A glutamine lay among the leucines of the binding site on this target, a HEPN domain-containing protein from Gammaproteobacteria, and both helices of a 68-residue minibinder touched it. All structures and binding outcomes here were computed, not measured.

Target: MGVPSQEELTQALSTAAKMREQDKDPDHLAKCLLNQHYQLELMNKVVKAAKVYLRSGHGSREHSQLLKAIEQVEQHEHNSTDDLTKRPL

Starting binder, the initial running best: MSREELLREKIEIQQKLSKEFMELFRAIKNPDPGASEEERRELEERLSEAQKRNQEVFEKAVELFREL

Co-folded model of the target and the binder:
């Protein structure tokens, strides 16, 4: 049972979005899942850019791409930390 | 432990993993100018391990959420 299929993942994310749209998420679990999914996708992009940078032997172009990916994660963490601070779990 | 409490635990674990990721990203973006190919390979392996853990924790959170 451990690994959800892509279809199961898509359905879970759709359910979470509907719960938020309908204001049926009083414990903020759907919000947390959606935020975690987005963070995971951003982290995966940083990993990809970091591997490219490392394999390039620290190429200048690849460095710039890595920094851009990291900035996206930092902005998301800042917004998510602010949300958790205002509404602790 | 309820499914809601287990889901919150997975979210908290993922937040801790994010902090570990950011430390690794900082080390990679500010490399030692004399870094060897072996040091770069080691960092690549650490990236893969962190990615696997992050993915596994998220997959467990999805499973728990679907059972709510």

### Mutant 1: L7V/I28Y/F58L

Binder L7 had rested on target L29, I28 on target A50, Y53 and L54, and F58 among target L9, L33, Q36, H37 and L40. With these substitutions, the binder was predicted to bind far less readily. The model could not place it reliably, so no contacts explained the drop.

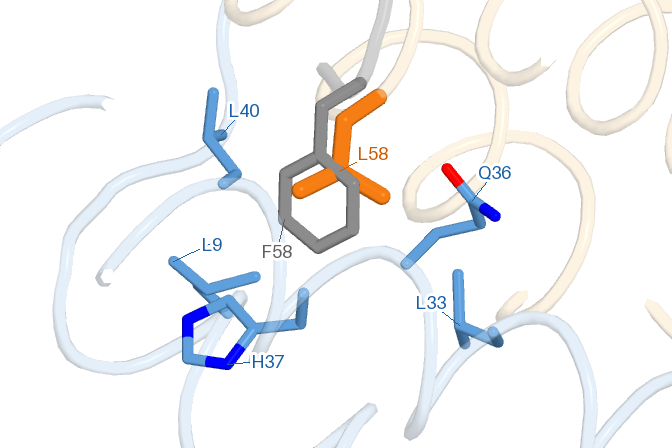
F58L with target L9, L33, Q36, H37 and L40; the old side chain is gray, the new one orange and the target's residues blue. Here and below, any dashes link polar atoms that lie close in one sampled model; the text goes by what most predictions agree on, which may be fewer bonds.

### Mutant 2: I11Y/R40L/F58S

Besides F58, this replaced binder I11, which lay against target C32 and Q36, and R40, which hydrogen-bonded to the backbone of target L54. The variant was expected to lose affinity. Y11 held only target C32, while L40 and S58 hardly reached the target. Losing the ring or the hydrogen bond could each have hurt.

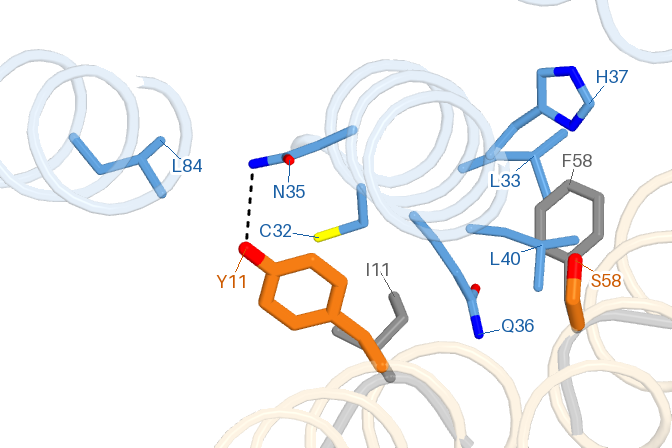
F58S and I11Y with target C32, L33, Q36, H37 and L40.

### Mutant 3: S18A/K29R

Binder S18 had hydrogen-bonded to target Q39 and E77, and K29 had lain along target L67 and I70, its backbone bonded to target H63. In simulations, the variant was predicted to bind about as favorably as the running best, and it was not kept. R29 preserved the lysine's contacts, and A18 met target M43, perhaps offsetting the lost hydrogen bonds.

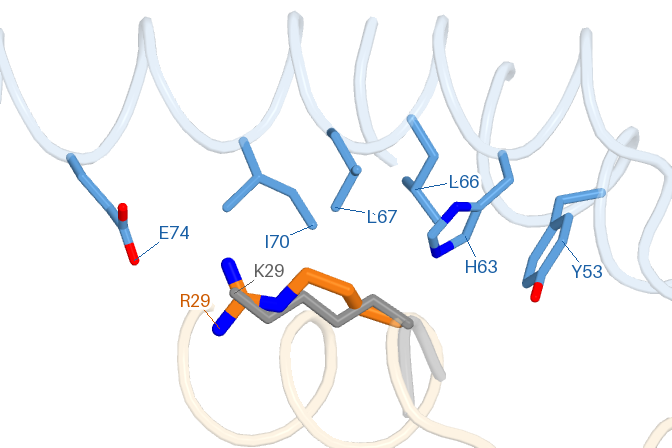
K29R with target H63, L67 and I70.

### Mutant 4: I11S/F58T/E59F

Binder I11 and F58 had both touched target Q36, and E59 had leaned on target P4. Predicted binding deteriorated sharply. S11 only grazed the target and T58 retained just target L40. F59 reached target V3, P4 and L9, but apparently could not make up for the lost central packing.

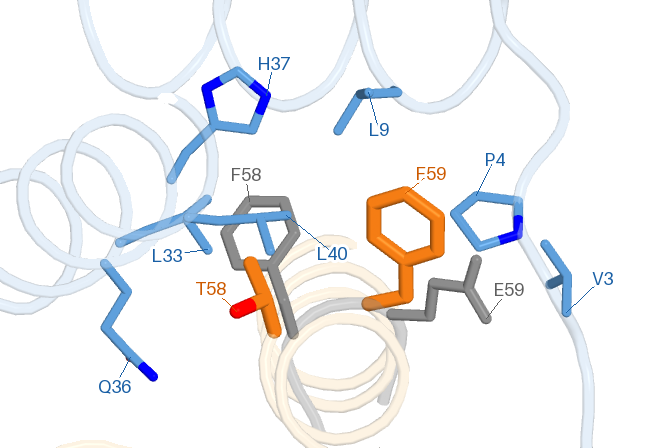
F58T and E59F with target V3, P4, L9 and L40.

### Mutant 5: R8K/E63A

Binder R8 had touched target L29, and E63 target M1. Scoring suggested essentially unchanged binding, so the running best stayed. K8 still covered target L29 and A63 merely brushed target G2, implying that the contact at the target's terminus mattered little.

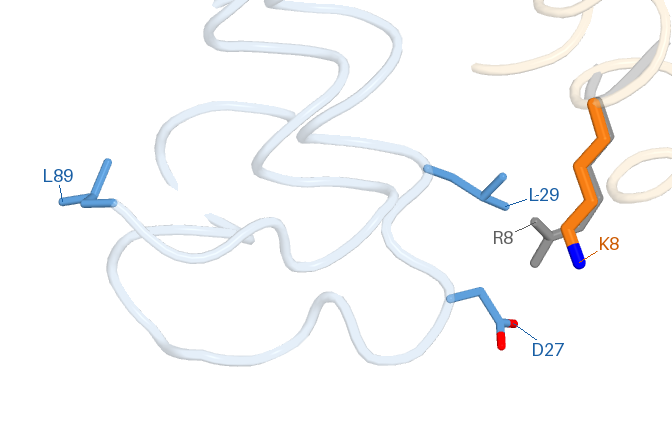
R8K with target D27 and L29.

### Mutant 6: R8K/E44D/A61S

Binder R8 had met target L29, A61 had skimmed target L33, and E44 had rested on target K51 while salt-bridging target R55. The modelled complex was likely tighter, and this became the running best. K8 kept its contact, the shorter D44 paired with both target K51 and R55, and S61 hydrogen-bonded to target Q36. Either new polar interaction could have helped, but neither was tested alone.

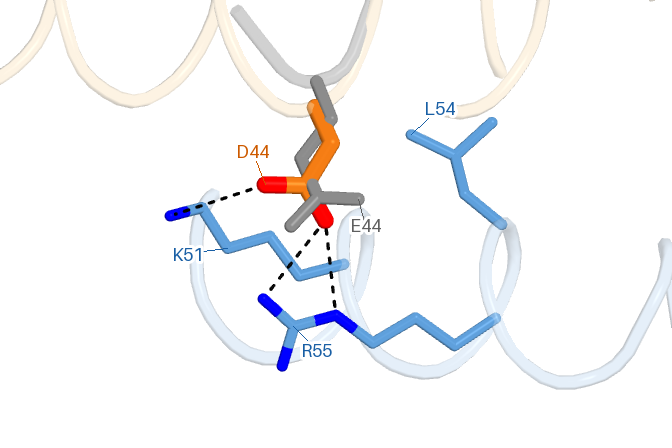
E44D with target K51, L54 and R55.

### Mutant 7: L47A/S48A

Binder L47 had nestled against target V47, A50 and K51, and S48 had hydrogen-bonded to that lysine. With two alanines, the binder was predicted to bind much less readily. Little of either contact survived, and binder R40 lost its hold on target L54, suggesting that the truncations loosened this whole end.

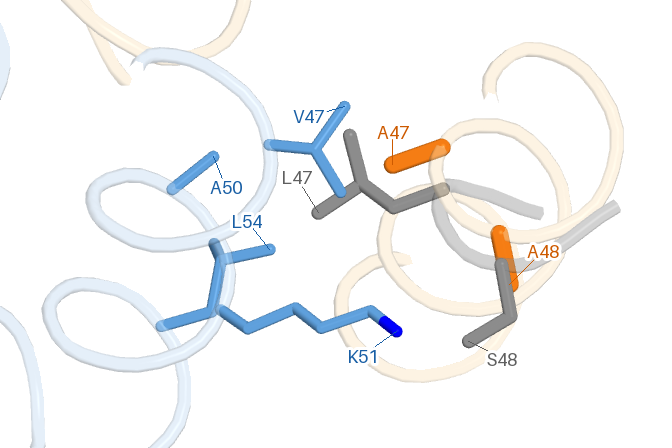
L47A and S48A with target V47, A50 and K51.

### Mutant 8: I11T/R40L/V62Y

Binder I11 had covered target C32 and Q36, R40 target L54, G57 and H58, and V62 target P4 and L9. The variant was expected to lose a great deal of affinity. T11 hydrogen-bonded to target Q36 and Y62 added target E8 and A12, but binder L40 made little contact. Leucine's side chain cannot donate arginine's hydrogen bond, and the tyrosine may have crowded binder R66, which lost its packing against target E8.

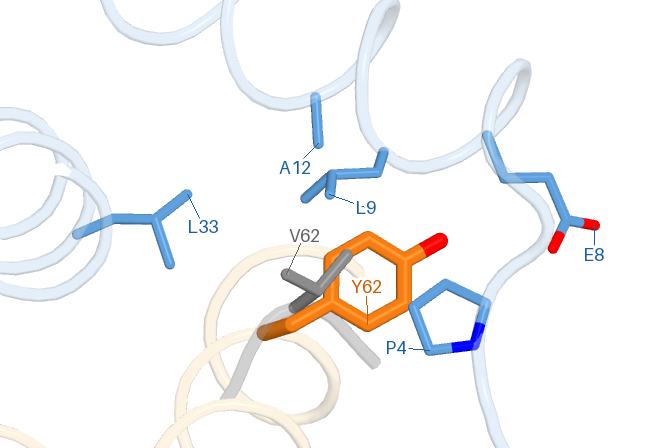
V62Y with target P4, E8, L9 and A12.

### Mutant 9: D44M/S61N

Binder D44 had bridged target K51 and R55, and S61 had bonded to target Q36. In simulations, the variant's computed binding was far less favorable than that of the running best. N61 kept the hydrogen bond, whereas M44 shifted to target A50 and L54, and binder I28 lost target Y53 and L54. Giving up the salt bridges seemed the likelier cause.

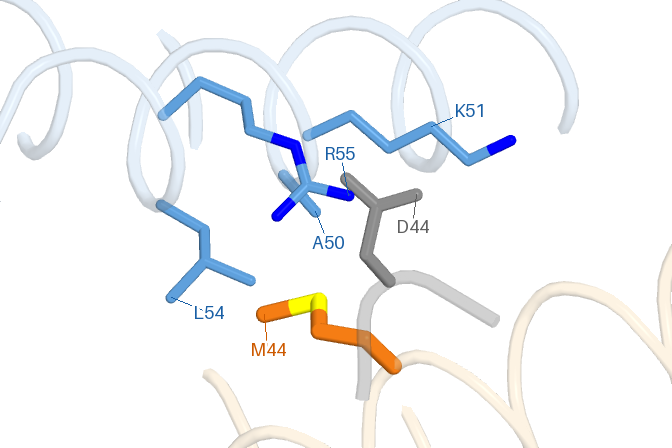
D44M with target A50, K51, L54 and R55.

### Mutant 10: Q55M/E63M

Binder Q55 had only brushed target L40 and N44, and E63 target G2. Predicted binding improved, and both substitutions joined the running best. M55 settled on target L40 and M63 on target P4. Flexible nonpolar side chains probably suited these hydrophobic spots, though their separate contributions were unknown.

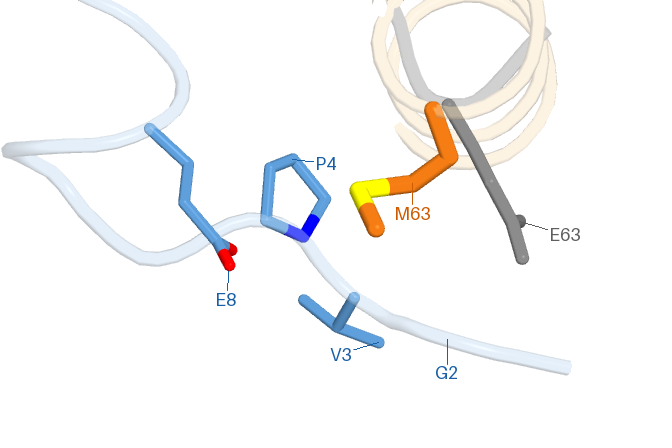
E63M with target G2, V3, P4 and E8.

### Mutant 11: P31I/L47V

P31, in the binder's loop, had touched target H58, and L47 target V47, A50 and K51. Scoring suggested much poorer binding. I31 added target Y53, while the new valine fell short of target A50. These modest changes hardly explained the size of the drop; a floppier loop or valine's low helix propensity may have contributed.

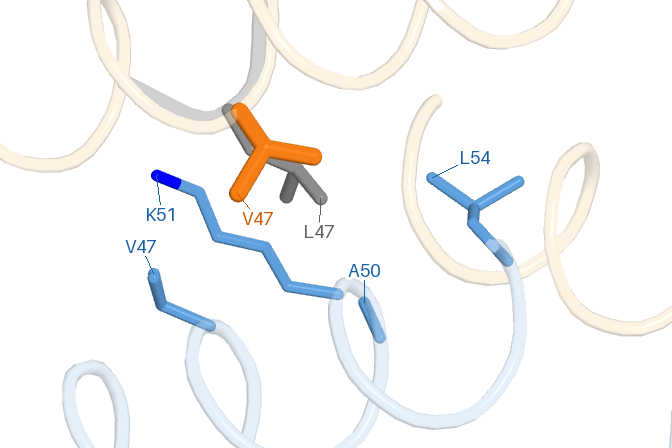
L47V with target V47, A50 and K51.

### Mutant 12: Q15E/N54A/F58M

Binder Q15 had grazed target Q36, N54 had lain on target L40, and F58 had spanned from target L9 to L40. The modelled complex was likely far looser. E15 and A54 made little or no contact, and M58 kept the ring's partners except target L9. Methionine may have been an incomplete stand-in, although the other substitutions could have shared the blame.

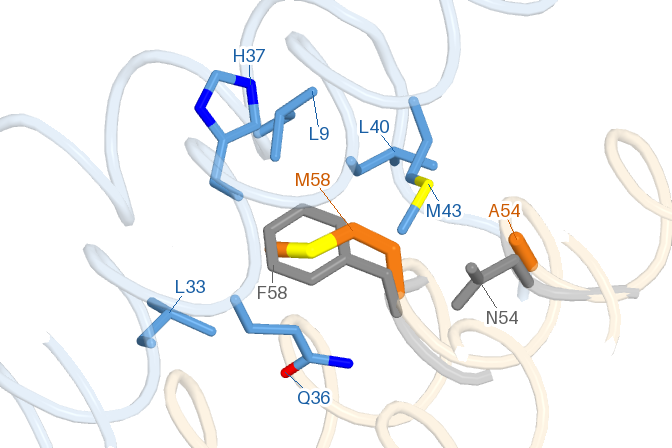
F58M and N54A with target L9, L33, Q36, H37 and L40.

### Mutant 13: S61F/R66Y

In this running best, S61 only skimmed target L33, while R66 touched target A12 and salt-bridged target E8. With both made aromatic, the binder was predicted to bind far less readily. F61 contacted target L29, C32, L33 and Q36, and Y66 bonded to the backbone of target E8. The salt bridge was gone, and the bulk at 61 may have displaced the first helix, since binder E4 and K8 left target L29.

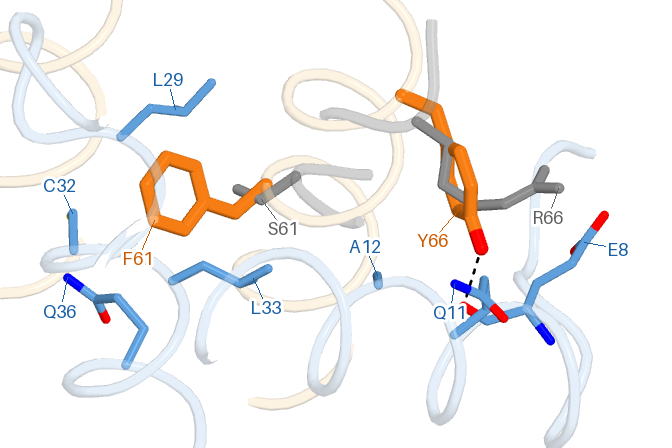
R66Y and S61F with target E8, A12, L29, C32, L33 and Q36.

### Mutant 14: L7E/M22F/S48N

Binder L7 had covered target L29, M22 had fitted among target M43, V73 and E74, and S48 had bonded to target K51. A large loss of affinity was predicted. N48 kept the hydrogen bond, but neither E7 nor F22 held a stable contact. A charge presumably suited the target leucine poorly, and a rigid ring may not have fitted where methionine had.

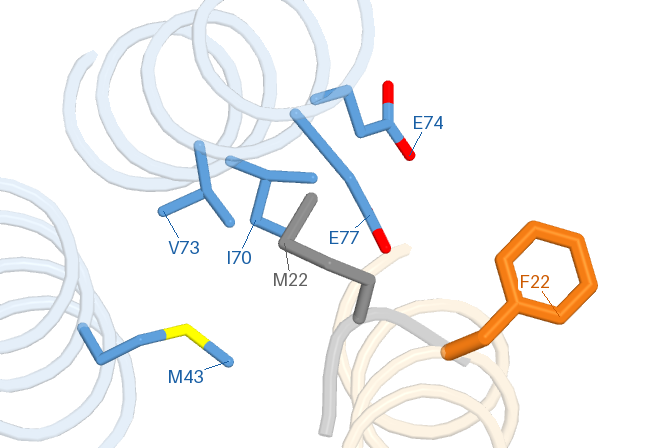
M22F with target M43, V73 and E74.

### Mutant 15: I11Q/E67Q

Binder I11 had sat on target C32 and Q36, with a backbone hydrogen bond to the latter, while E67 had no lasting partner. In simulations, the variant was predicted to bind less favorably. Q11 touched the same residues without that bond, and binder S18 and M22 lost target M43. Since position 67 stayed off the interface, replacing the nonpolar isoleucine was the more plausible cause.

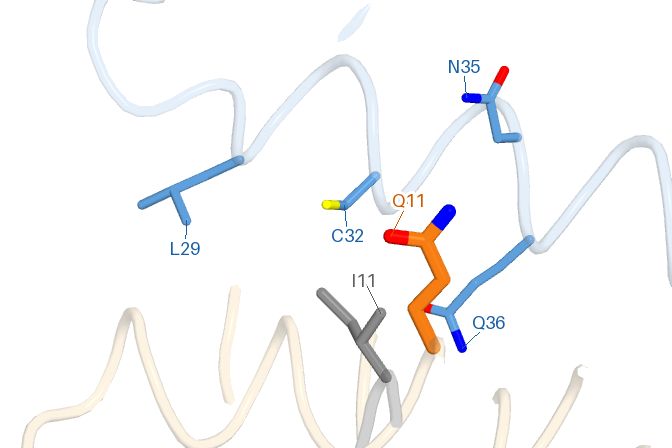
I11Q with target C32 and Q36.

### Mutant 16: M22H/M63H/F65M

Binder M22 had met target M43, V73 and E74, M63 target P4, and F65 target A12, T15, A16, M19, A30 and L33. Computed binding deteriorated greatly. H22 turned to hydrogen-bond with target E77, H63 made only glancing contact, and M65 lost target T15, A16 and M19. Thinner hydrophobic packing at any of these positions could have been responsible.

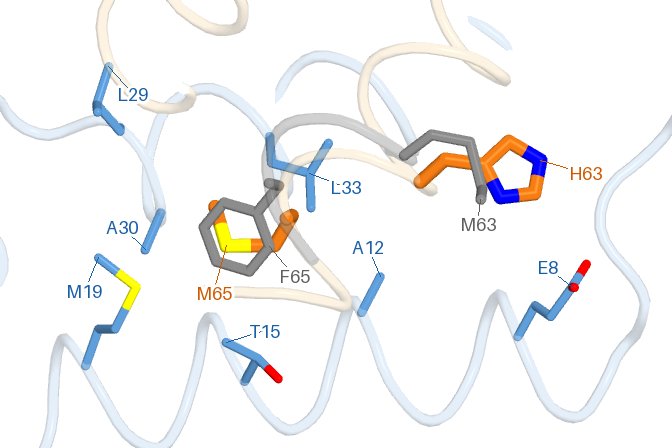
F65M and M63H with target E8, A12, T15, M19, A30 and L33.

### What the predictions favored

The best design overall was mutant 10, carrying R8K/E44D/Q55M/A61S/E63M. It was predicted to bind far better than the start, with a confidently modelled interface.

Final binder: MSREELLKEKIEIQQKLSKEFMELFRAIKNPDPGASEEERRELDERLSEAQKRNMEVFEKSVMLFREL

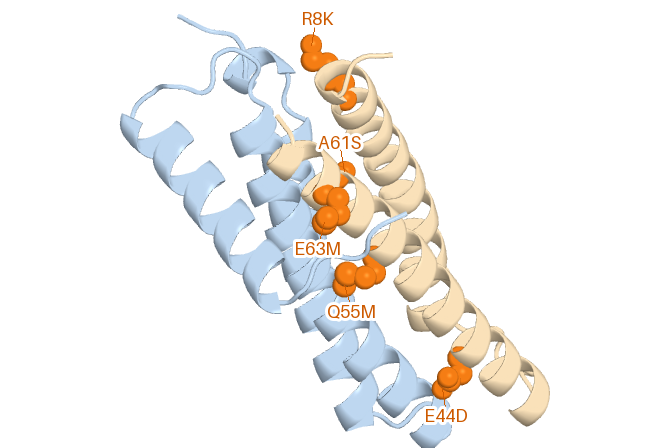
The final complex, with the target pale blue, the binder pale orange and side chains that differ from the start as orange spheres.

The predictions favored a long hydrophobic face across both binder helices. That meant phenylalanines at 58 and 65 around target L33, isoleucine at 11 beside target C32 and Q36, flexible methionine at 22 against target M43, and leucine at 47 over target V47 and A50. Binder F21 and F25 also lay in this face but were never varied. Because substitutions always came in groups, each preference remained an inference.

Around that face, the models favored aspartate at 44 facing target K51 and R55, and arginines at 40 and 66 for the target's L54 backbone and E8. They also favored methionines at 55 and 63 and a small residue at 61. They disfavored mutants that shrank the hydrophobic anchors or made them polar, removed salt bridges, or put rings at 22, 61 or 62, even when new contacts appeared.